# Designing a nanobody against a Sinomicrobium monooxygenase

The target is an antibiotic biosynthesis monooxygenase from Sinomicrobium weinanense, possibly one domain of it: MKPKIVMQSVYVIAAMLFFLSQKGFSQLKSENMNTNHSLEVIRYTIPKSQHKNFEQAYSEAGKHLQSSAYCLGYNIVHGDEDPDNYIVFIQWTSADEHLNGFRKSPEFTPFLNLVRPFYNNIQEMKHYNPTTIQWTKE

The starting binder is a 118-residue nanobody: QVQLQESGGGLVQAGGSLRLSCAASGTSKIVKVMGWYRQAPGKERELVAGIDLMGITEYADSVKSRFTISRDNAKNTVYLQMNSLKPEDTAVYYCAAAKSINSATLYWGQGTQVTVSS

Co-folded model of the target and the binder:
């Protein structure tokens, strides 16, 4: 529920700074409302002894996502009821651009090398089509 | 236990094309590595192509540029597009899968015959 809120919070802060700096808000909103975007959801089971290493790897891997023209945001959570259950959310400009753009870009190999040690921990990896249904409390 | 079901084999003239498919069942989890091996009469089984869950591929030199491996992770299904087929490609083609990239255990299909006539 809250992964898009982290992305929206970043855009809200940037929009507020734009307002204070006389920048337009409508440009940022229109970019965030594109329903052709794709949400990748990767579910991992990470043993407790590896939680720190997993989070460090994704912290570093996130830098390569930030550099990509195809990644619009990411966040990572793990379960309250099952703390070993991690979910990685990555918003892409489209599923096609993820699979045929990012995976063929110079950012892919350094990203892959950081996350590859956890391949055997992946349980599911799927793309989702966002709807227009979203709301964030200020 | 993982079960593999191949389809798409058959008889084709040299220069023709075939598309093999293999679906994995008996698991709800993404299969980490899938691929194709082949065995011609009197020869040892050899790797043809392999693909991991991130789309990284490996090909035997003899099929590079003519064969393309792909997968659908949601269906745990692997495909082999075979173009410009030669009589030397005649073999039983076996689907193979591993649940882990560091597992010594491979799961095998029953095989599908591909025959390329001159």
């Amino acid at each position: 529920m809250k992964p898009k809120i982290v992305m929206q919070s970043v855009y809200v802060i940037a929009a507020m700074l734009f307002f204070l700096s006389q920048k337009g808000f409508s440009q940022l909103k229109s970019e965030n409302m594109n329903t052709n975007h794709s949400l990748e959801v990767i579910r991992y089971t990470i043993p407790k002894s590896q939680h720190k290493n997993f989070e460090q790897a994704y912290s570093e891997a996130g830098k390569h996502l930030q550099s990509s023209a195809y990644c619009l945001g990411y966040n990572i959570v793990h379960g309250d009821e099952d703390p070993d259950n991690y979910i990685v959310f990555i918003q892409w400009t489209s599923a096609d651009e993820h699979l045929n753009g990012f995976r063929k870009s110079p950012e892919f190999t350094p990203f892959l090398n950081l996350v590859r040690p956890f391949y055997n921990n992946i349980q599911e990896m799927k793309h989702y089509n966002p709807t227009t249904i979203q709301w964030t409390k200020e | 236990q993982v079960q593999l079901q191949e389809s798409g084999g058959g008889l084709v003239q040299a220069g023709g094309s075939l598309r093999l498919s293999c679906a994995a069942s008996g698991t709800s989890k993404i299969v980490k590595v899938m691929g194709w091996y082949r065995q011609a009469p009197g020869k040892e089984r050899e790797l043809v192509a392999g693909i991991d869950l991130m789309g990284i591929t490996e090909y035997a030199d003899s099929v590079k540029s003519r064969f393309t491996i792909s997968r659908d992770n949601a269906k745990n299904t692997v495909y082999l597009q075979m173009n410009s087929l030669k009589p030397e490609d005649t073999a039983v083609y076996y689907c193979a899968a591993a649940k882990s990239i560091n597992s010594a255990t491979l799961y095998w299909g029953q095989g599908t015959q591909v025959t390329v006539s001159s």

The site comprises helical target residues from R103 to N120, the loop residue I122, and the strand from Q123 to M125. The nanobody meets it with all three binding loops, CDR1, CDR2 and CDR3. Numbering is sequential along each chain and follows no antibody scheme. All structures and effects described here come from a structural model and, though plausible, have not been verified by experiment.

## Candidate 1: I30F/L53Y/M54L

Editing CDR1 and CDR2 with I30F/L53Y/M54L is predicted to be deleterious, and the model cannot place the binder reliably. In the starting design, binder I30 rests against target I122 and M125, L53 against Y119 and I122, and M54 against L112, Y119 and M125. Two aromatic rings and a branched leucine may fit this hydrophobic surface poorly, though their effects cannot be separated. The starting design stays.

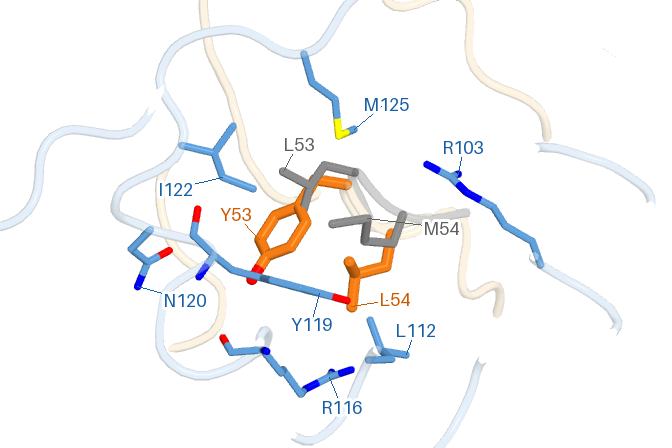
M54L and L53Y overlaid on the earlier pose near target L112, Y119, I122 and M125, with old side chains gray, new ones orange and target residues blue. These views use one predicted model apiece and draw its polar contacts as dashes; some don't hold up in repeat predictions, and the text doesn't count them.

## Candidate 2: N102D

The CDR3 edit N102D is predicted to boost binding. The binder's asparagine only grazes target N120, whereas the aspartate forms a hydrogen bond with it. A carboxylate is a good acceptor for the target's amide group, which probably explains the gain. This becomes the best design so far.

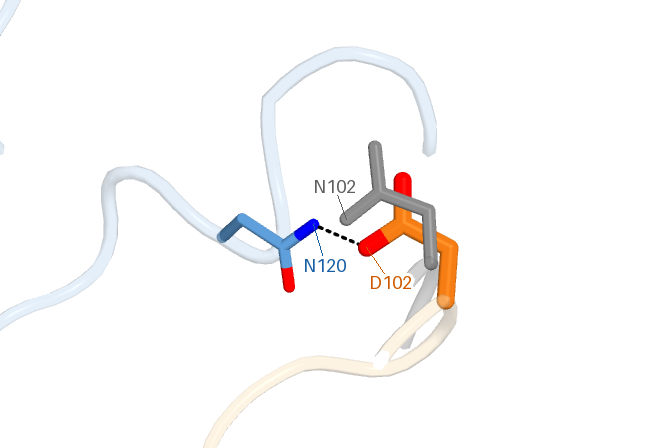
N102D beside target N120.

## Candidate 3: I30V/I56V/T57A

I30V in CDR1, together with I56V/T57A in CDR2, gives a predicted gain. Binder V30 keeps the isoleucine's packing on target I122 and its backbone hydrogen bond to Q123, but loses M125. V56 only brushes target F108 and L112, where I56 packed, and position 57 has no lasting contact before or after. These reduced contacts do not explain the improvement. All three edits are carried forward.

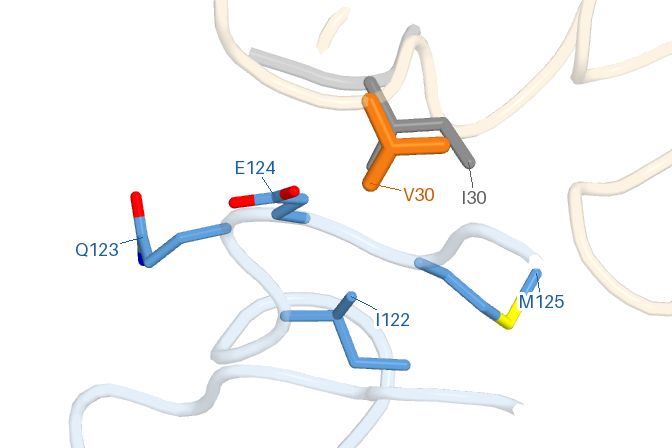
I30V with target I122, Q123, E124 and M125.

## Candidate 4: K32N/L53F/S100K

With one edit in each loop, K32N/L53F/S100K is predicted to be highly damaging, leaving no dependable pose. In the best design so far, binder K32 lies along target Y119, N120 and I122 and hydrogen-bonds to the I122 backbone. L53 packs against Y119, I122 and M125, and S100 bonds to N120. Asparagine may lack lysine's reach, and phenylalanine may crowd the space leucine fills, but neither is tested alone. The edits are dropped.

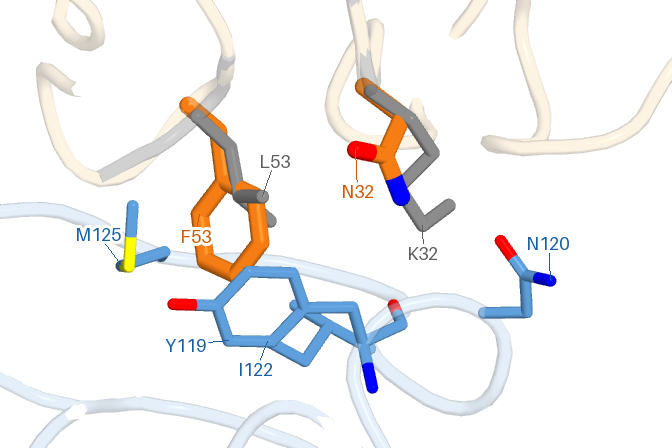
L53F and K32N superimposed on the earlier pose, with target Y119, N120, I122 and M125.

## Candidate 5: K32G/I101L/D102N

A large predicted loss follows K32G in CDR1 with I101L/D102N in CDR3, and the binder's placement becomes uncertain. Glycine removes the whole side chain that reached target I122. Leucine reshapes binder position 101, which packs on target Y119 and bonds to N120 through its backbone, while D102N undoes the earlier gain. Any of these could contribute, and none is kept.

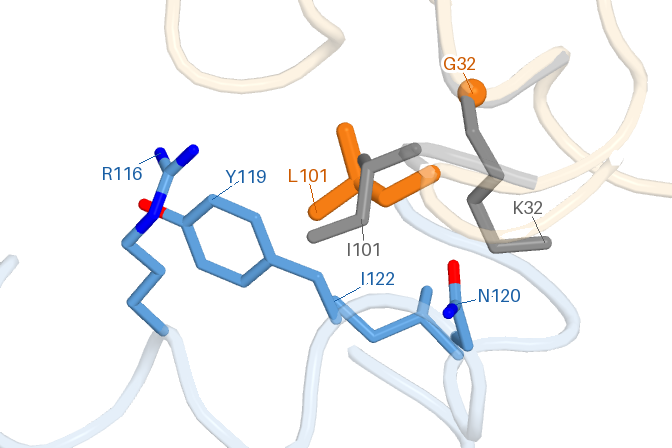
I101L and K32G laid onto the earlier pose near target Y119, N120 and I122.

## Candidate 6: K29R/L53V/M54K

K29R in CDR1 plus L53V/M54K in CDR2 is predicted to diminish binding sharply, and no credible complex emerges. Binder K29 has only a glancing contact with target Q123, so the CDR2 edits are the likelier cause. Valine shortens the side chain at 53, and lysine brings a charge to where methionine meets target L112, Y119 and M125. The candidate is discarded.

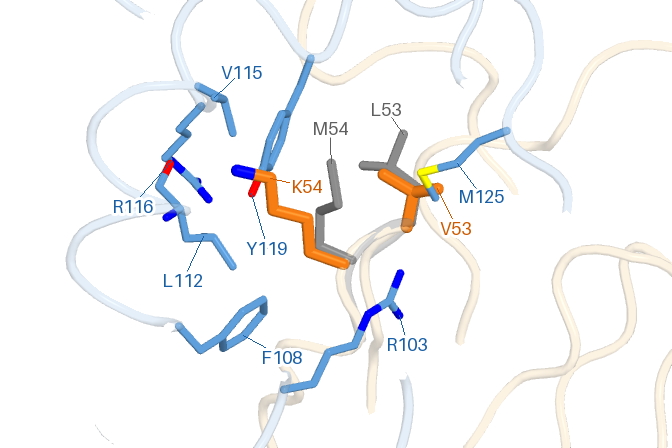
M54K and L53V overlaid on the earlier pose, with target R103, L112, Y119 and M125.

## Candidate 7: V30R

On its own, the CDR1 edit V30R is predicted to be strongly deleterious. Binder V30 packs on target I122 and pairs its backbone with Q123, whereas the arginine variant has no trustworthy pose. A long, charged side chain may be hard to accommodate so close to the target strand. Valine stays.

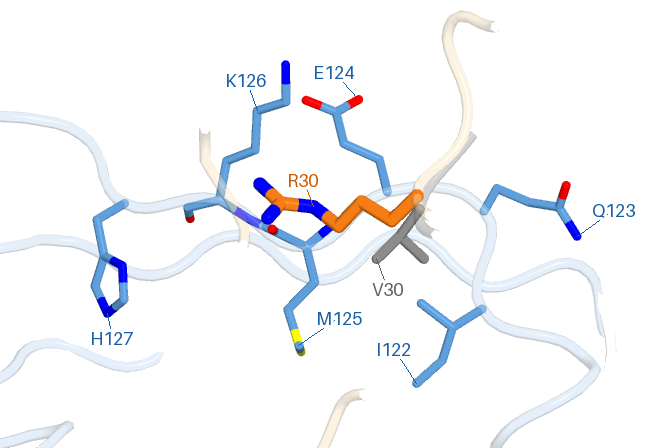
V30R superimposed on the earlier pose beside target I122 to H127.

## Candidate 8: K29R/S100N

The pair K29R/S100N, in CDR1 and CDR3, is predicted to be neutral. Binder R29 gains a hydrogen bond to target Q123, which lysine scarcely reached. N100 rests against target N120 but loses the serine's hydrogen bond. The two changes may offset each other, or both may matter little. The best design so far is unchanged.

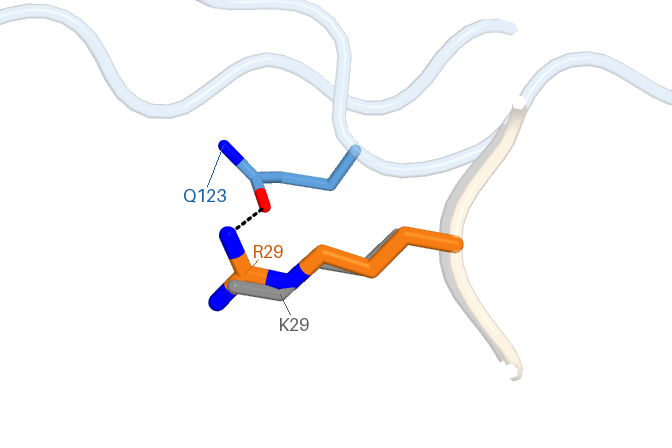
K29R beside target Q123.

## Candidate 9: S28D/L53N

S28D/L53N, in CDR1 and CDR2, brings a severe predicted loss with no reliable pose. Binder S28 is marginal, just skimming target Q123, but L53 sits against Y119, I122 and M125. A polar amide is probably a poor partner for that nonpolar surface. Every candidate that replaces L53 fares worse, although each also carries other edits. Neither edit is retained.

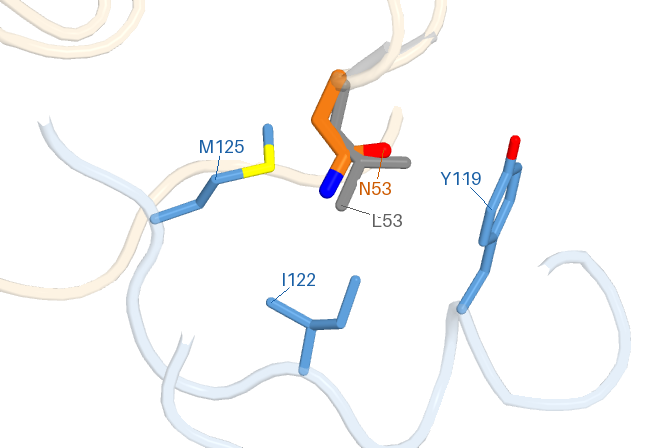
L53N laid onto the earlier pose among target Y119, I122 and M125.

## Candidate 10: K32R/D52T/D102F

Changing all three loops with K32R/D52T/D102F is predicted to be very damaging, and the model finds no convincing placement. Arginine keeps the charge of binder K32 but presents a broader tip to the target's I122 backbone. Threonine removes the acid at 52, which lightly touches target Y119, and phenylalanine cannot reproduce the hydrogen bond from D102 to target N120. The cause is unresolved, and the edits are set aside.

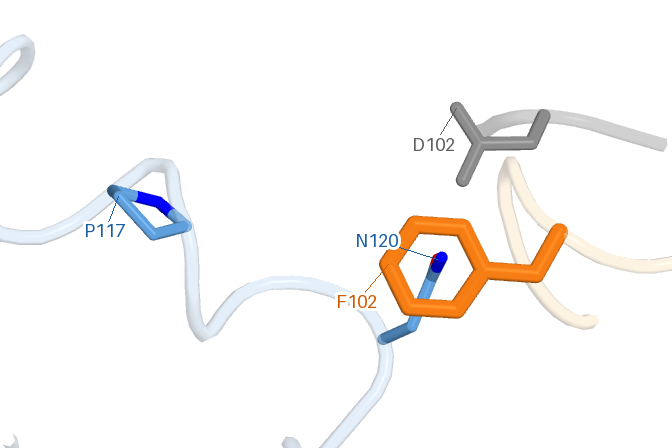
D102F overlaid on the earlier pose near target P117 and N120.

## Candidate 11: D52L

The single CDR2 edit D52L is predicted to diminish binding greatly, leaving the pose undetermined. The aspartate's faint contact with target Y119 does not account for so large an effect. Target R116 lies nearby, so the binder's negative charge may matter here, or the aspartate may help to shape CDR2. D52 stays.

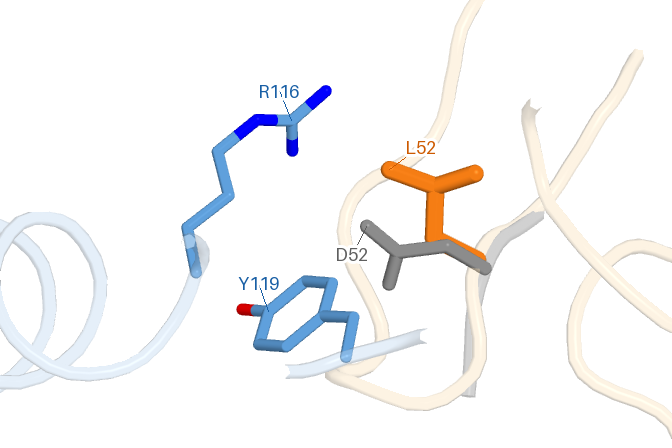
D52L superimposed on the earlier pose, with target R116 and Y119.

## Candidate 12: K99F/A104D

In CDR3, K99F/A104D is predicted to be beneficial. Neither original residue holds a steady contact with the target. Afterward, binder F99 just reaches target N120, D104 remains clear, and V30 loses both its packing on target I122 and its backbone bond to Q123. The contacts do not explain the gain, which might reflect loop shape or the binder's more negative charge. Both edits join the best design so far.

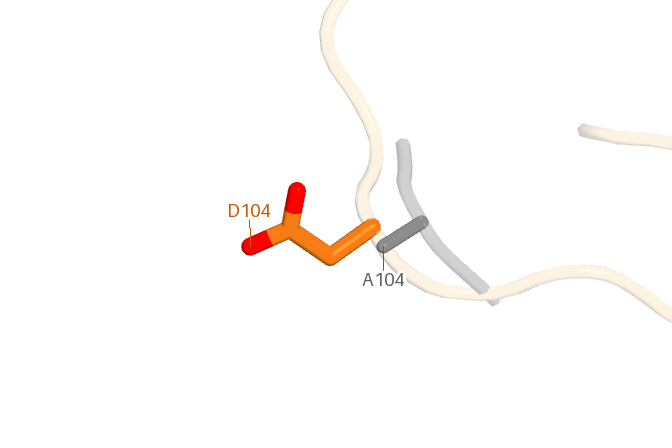
A104D, with no target residue close enough to be drawn.

## Candidate 13: T105D

Another CDR3 edit, T105D, is predicted to be tolerated, with no real change. Neither threonine nor aspartate engages the target consistently, so extra negative charge here appears to offer nothing. Threonine is kept.

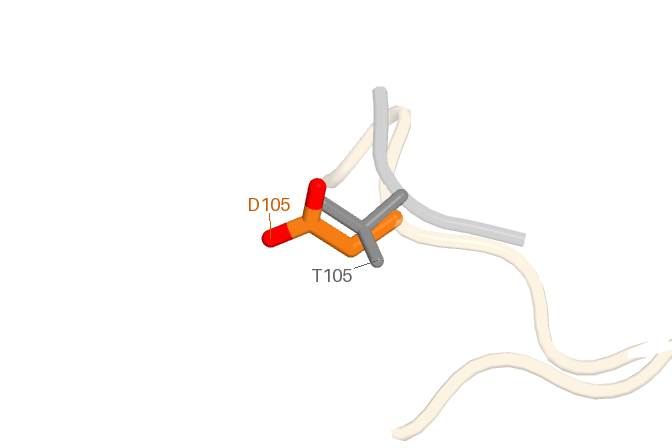
T105D, with no target residue within drawing range.

## Candidate 14: D52F

D52F in CDR2 is predicted to be severely deleterious. In the best design so far, binder D52 now forms a salt bridge with target R116, while the phenylalanine variant cannot be placed with confidence. Leucine and phenylalanine each cause a large loss at this position, which suggests that hydrophobic bulk cannot replace the acid. The edit is rejected.

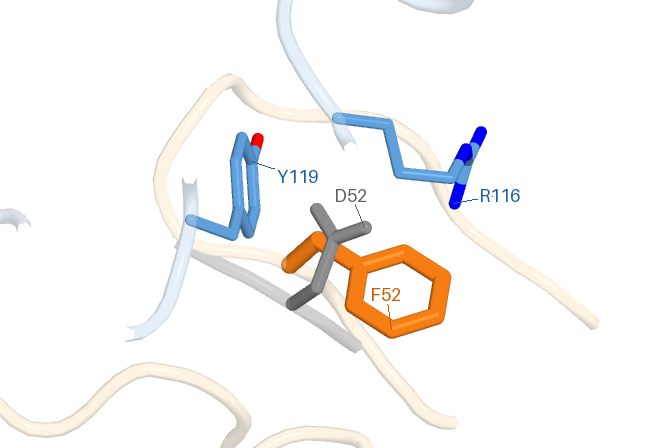
D52F beside target R116 and Y119.

## Candidate 15: D52E/V56E/S100R

D52E/V56E in CDR2, combined with S100R in CDR3, is predicted to be advantageous. Binder E52 preserves the salt bridge with target R116. Whereas V56 packed on target F108, E56 lies against L112 and Y119 and hydrogen-bonds to the tyrosine. R100 trades the serine's hydrogen bond for packing on target N120.

The binder's unedited M54 also gains contacts with target R103, F108 and V115. Glutamate at 56 plausibly offers both a short hydrocarbon stem for packing and an acceptor for the tyrosine hydroxyl, but no edit can be credited alone. All three are carried forward.

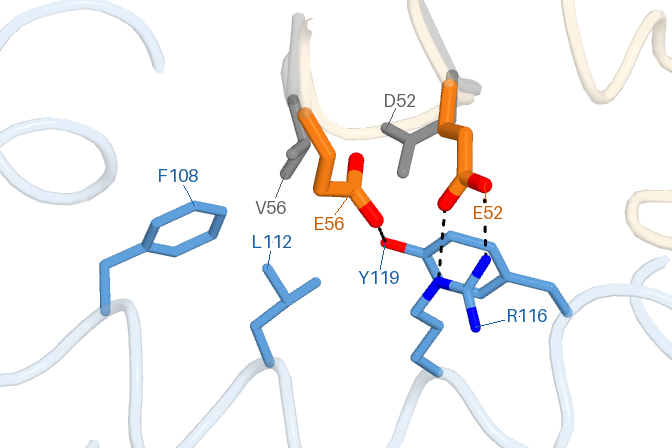
V56E and D52E with target F108, L112, R116 and Y119.

## Candidate 16: R100L

The CDR3 edit R100L produces a large predicted loss. Binder R100 lies against target N120, but with leucine the model settles on no reliable pose. Serine, asparagine and arginine all appear here in well-placed designs, so a branched, wholly nonpolar side chain may be ill suited to this polar neighbor. Arginine stays.

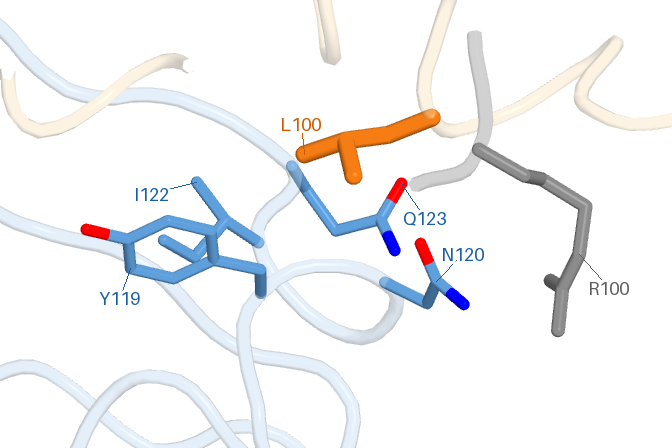
R100L laid onto the earlier pose near target Y119, N120, I122 and Q123.

## Candidate 17: F99K/R100K

F99K/R100K in CDR3 is predicted to diminish binding substantially. Locally little changes: binder position 99 has no steady contact either way, and K100 packs on target N120 as arginine did. However, the pose shifts. Binder K29 and V30 gain contacts with target Q123 and E56 gains a salt bridge with R116, while M54 loses its packing on R103, F108 and V115. That packing may be worth more than the new contacts. Neither edit is kept.

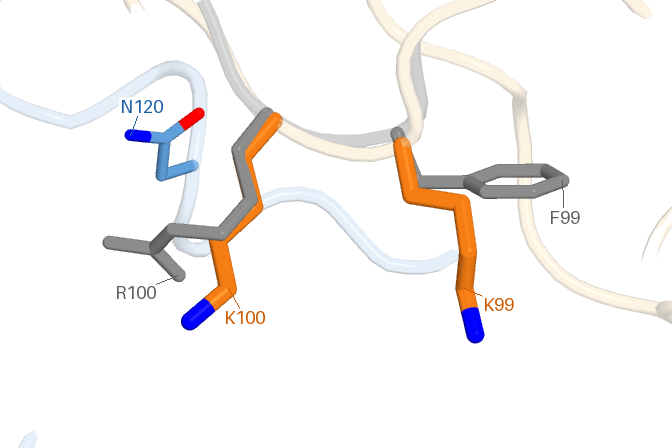
R100K and F99K with target N120.

## What the target wants from a binder

Candidate 15 is the best design overall, with a confidently modelled interface and a large predicted gain over the start. It carries I30V/D52E/I56E/T57A/K99F/S100R/N102D/A104D.

Final sequence: QVQLQESGGGLVQAGGSLRLSCAASGTSKVVKVMGWYRQAPGKERELVAGIELMGEAEYADSVKSRFTISRDNAKNTVYLQMNSLKPEDTAVYYCAAAFRIDSDTLYWGQGTQVTVSS

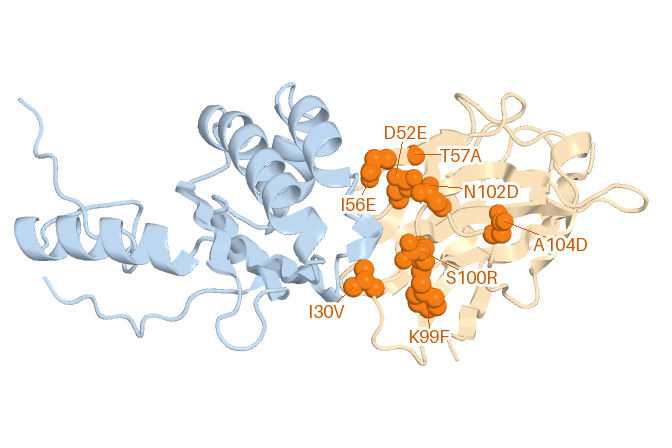
The whole final complex, with the target pale blue, the binder pale orange and side chains that differ from the start as orange spheres.

The predictions favor a hydrophobic center in CDR2. Binder L53 covers target Y119, I122 and M125, while flexible M54 spreads over R103, F108, L112, V115, Y119 and M125 and bonds to R103 through its backbone. Acids flank this center, with position 52 pairing with target R116 and E56 bonding to Y119.

In CDR1, they favor a compact valine at 30 beside the target strand and a lysine at 32 that reaches the I122 backbone. In CDR3, they favor a polar side chain at 100 against target N120, and I101 packing on Y119 with its backbone bonded to N120. D102 and the F99/D104 pair also bring predicted gains, though none is a main contact in the final complex.

The clearest things to avoid, each shown by a single edit, are arginine at 30, leucine or phenylalanine at 52, and leucine at 100. Replacing K32, L53 or M54 also looks unfavorable in the model, although that evidence comes only from combined edits.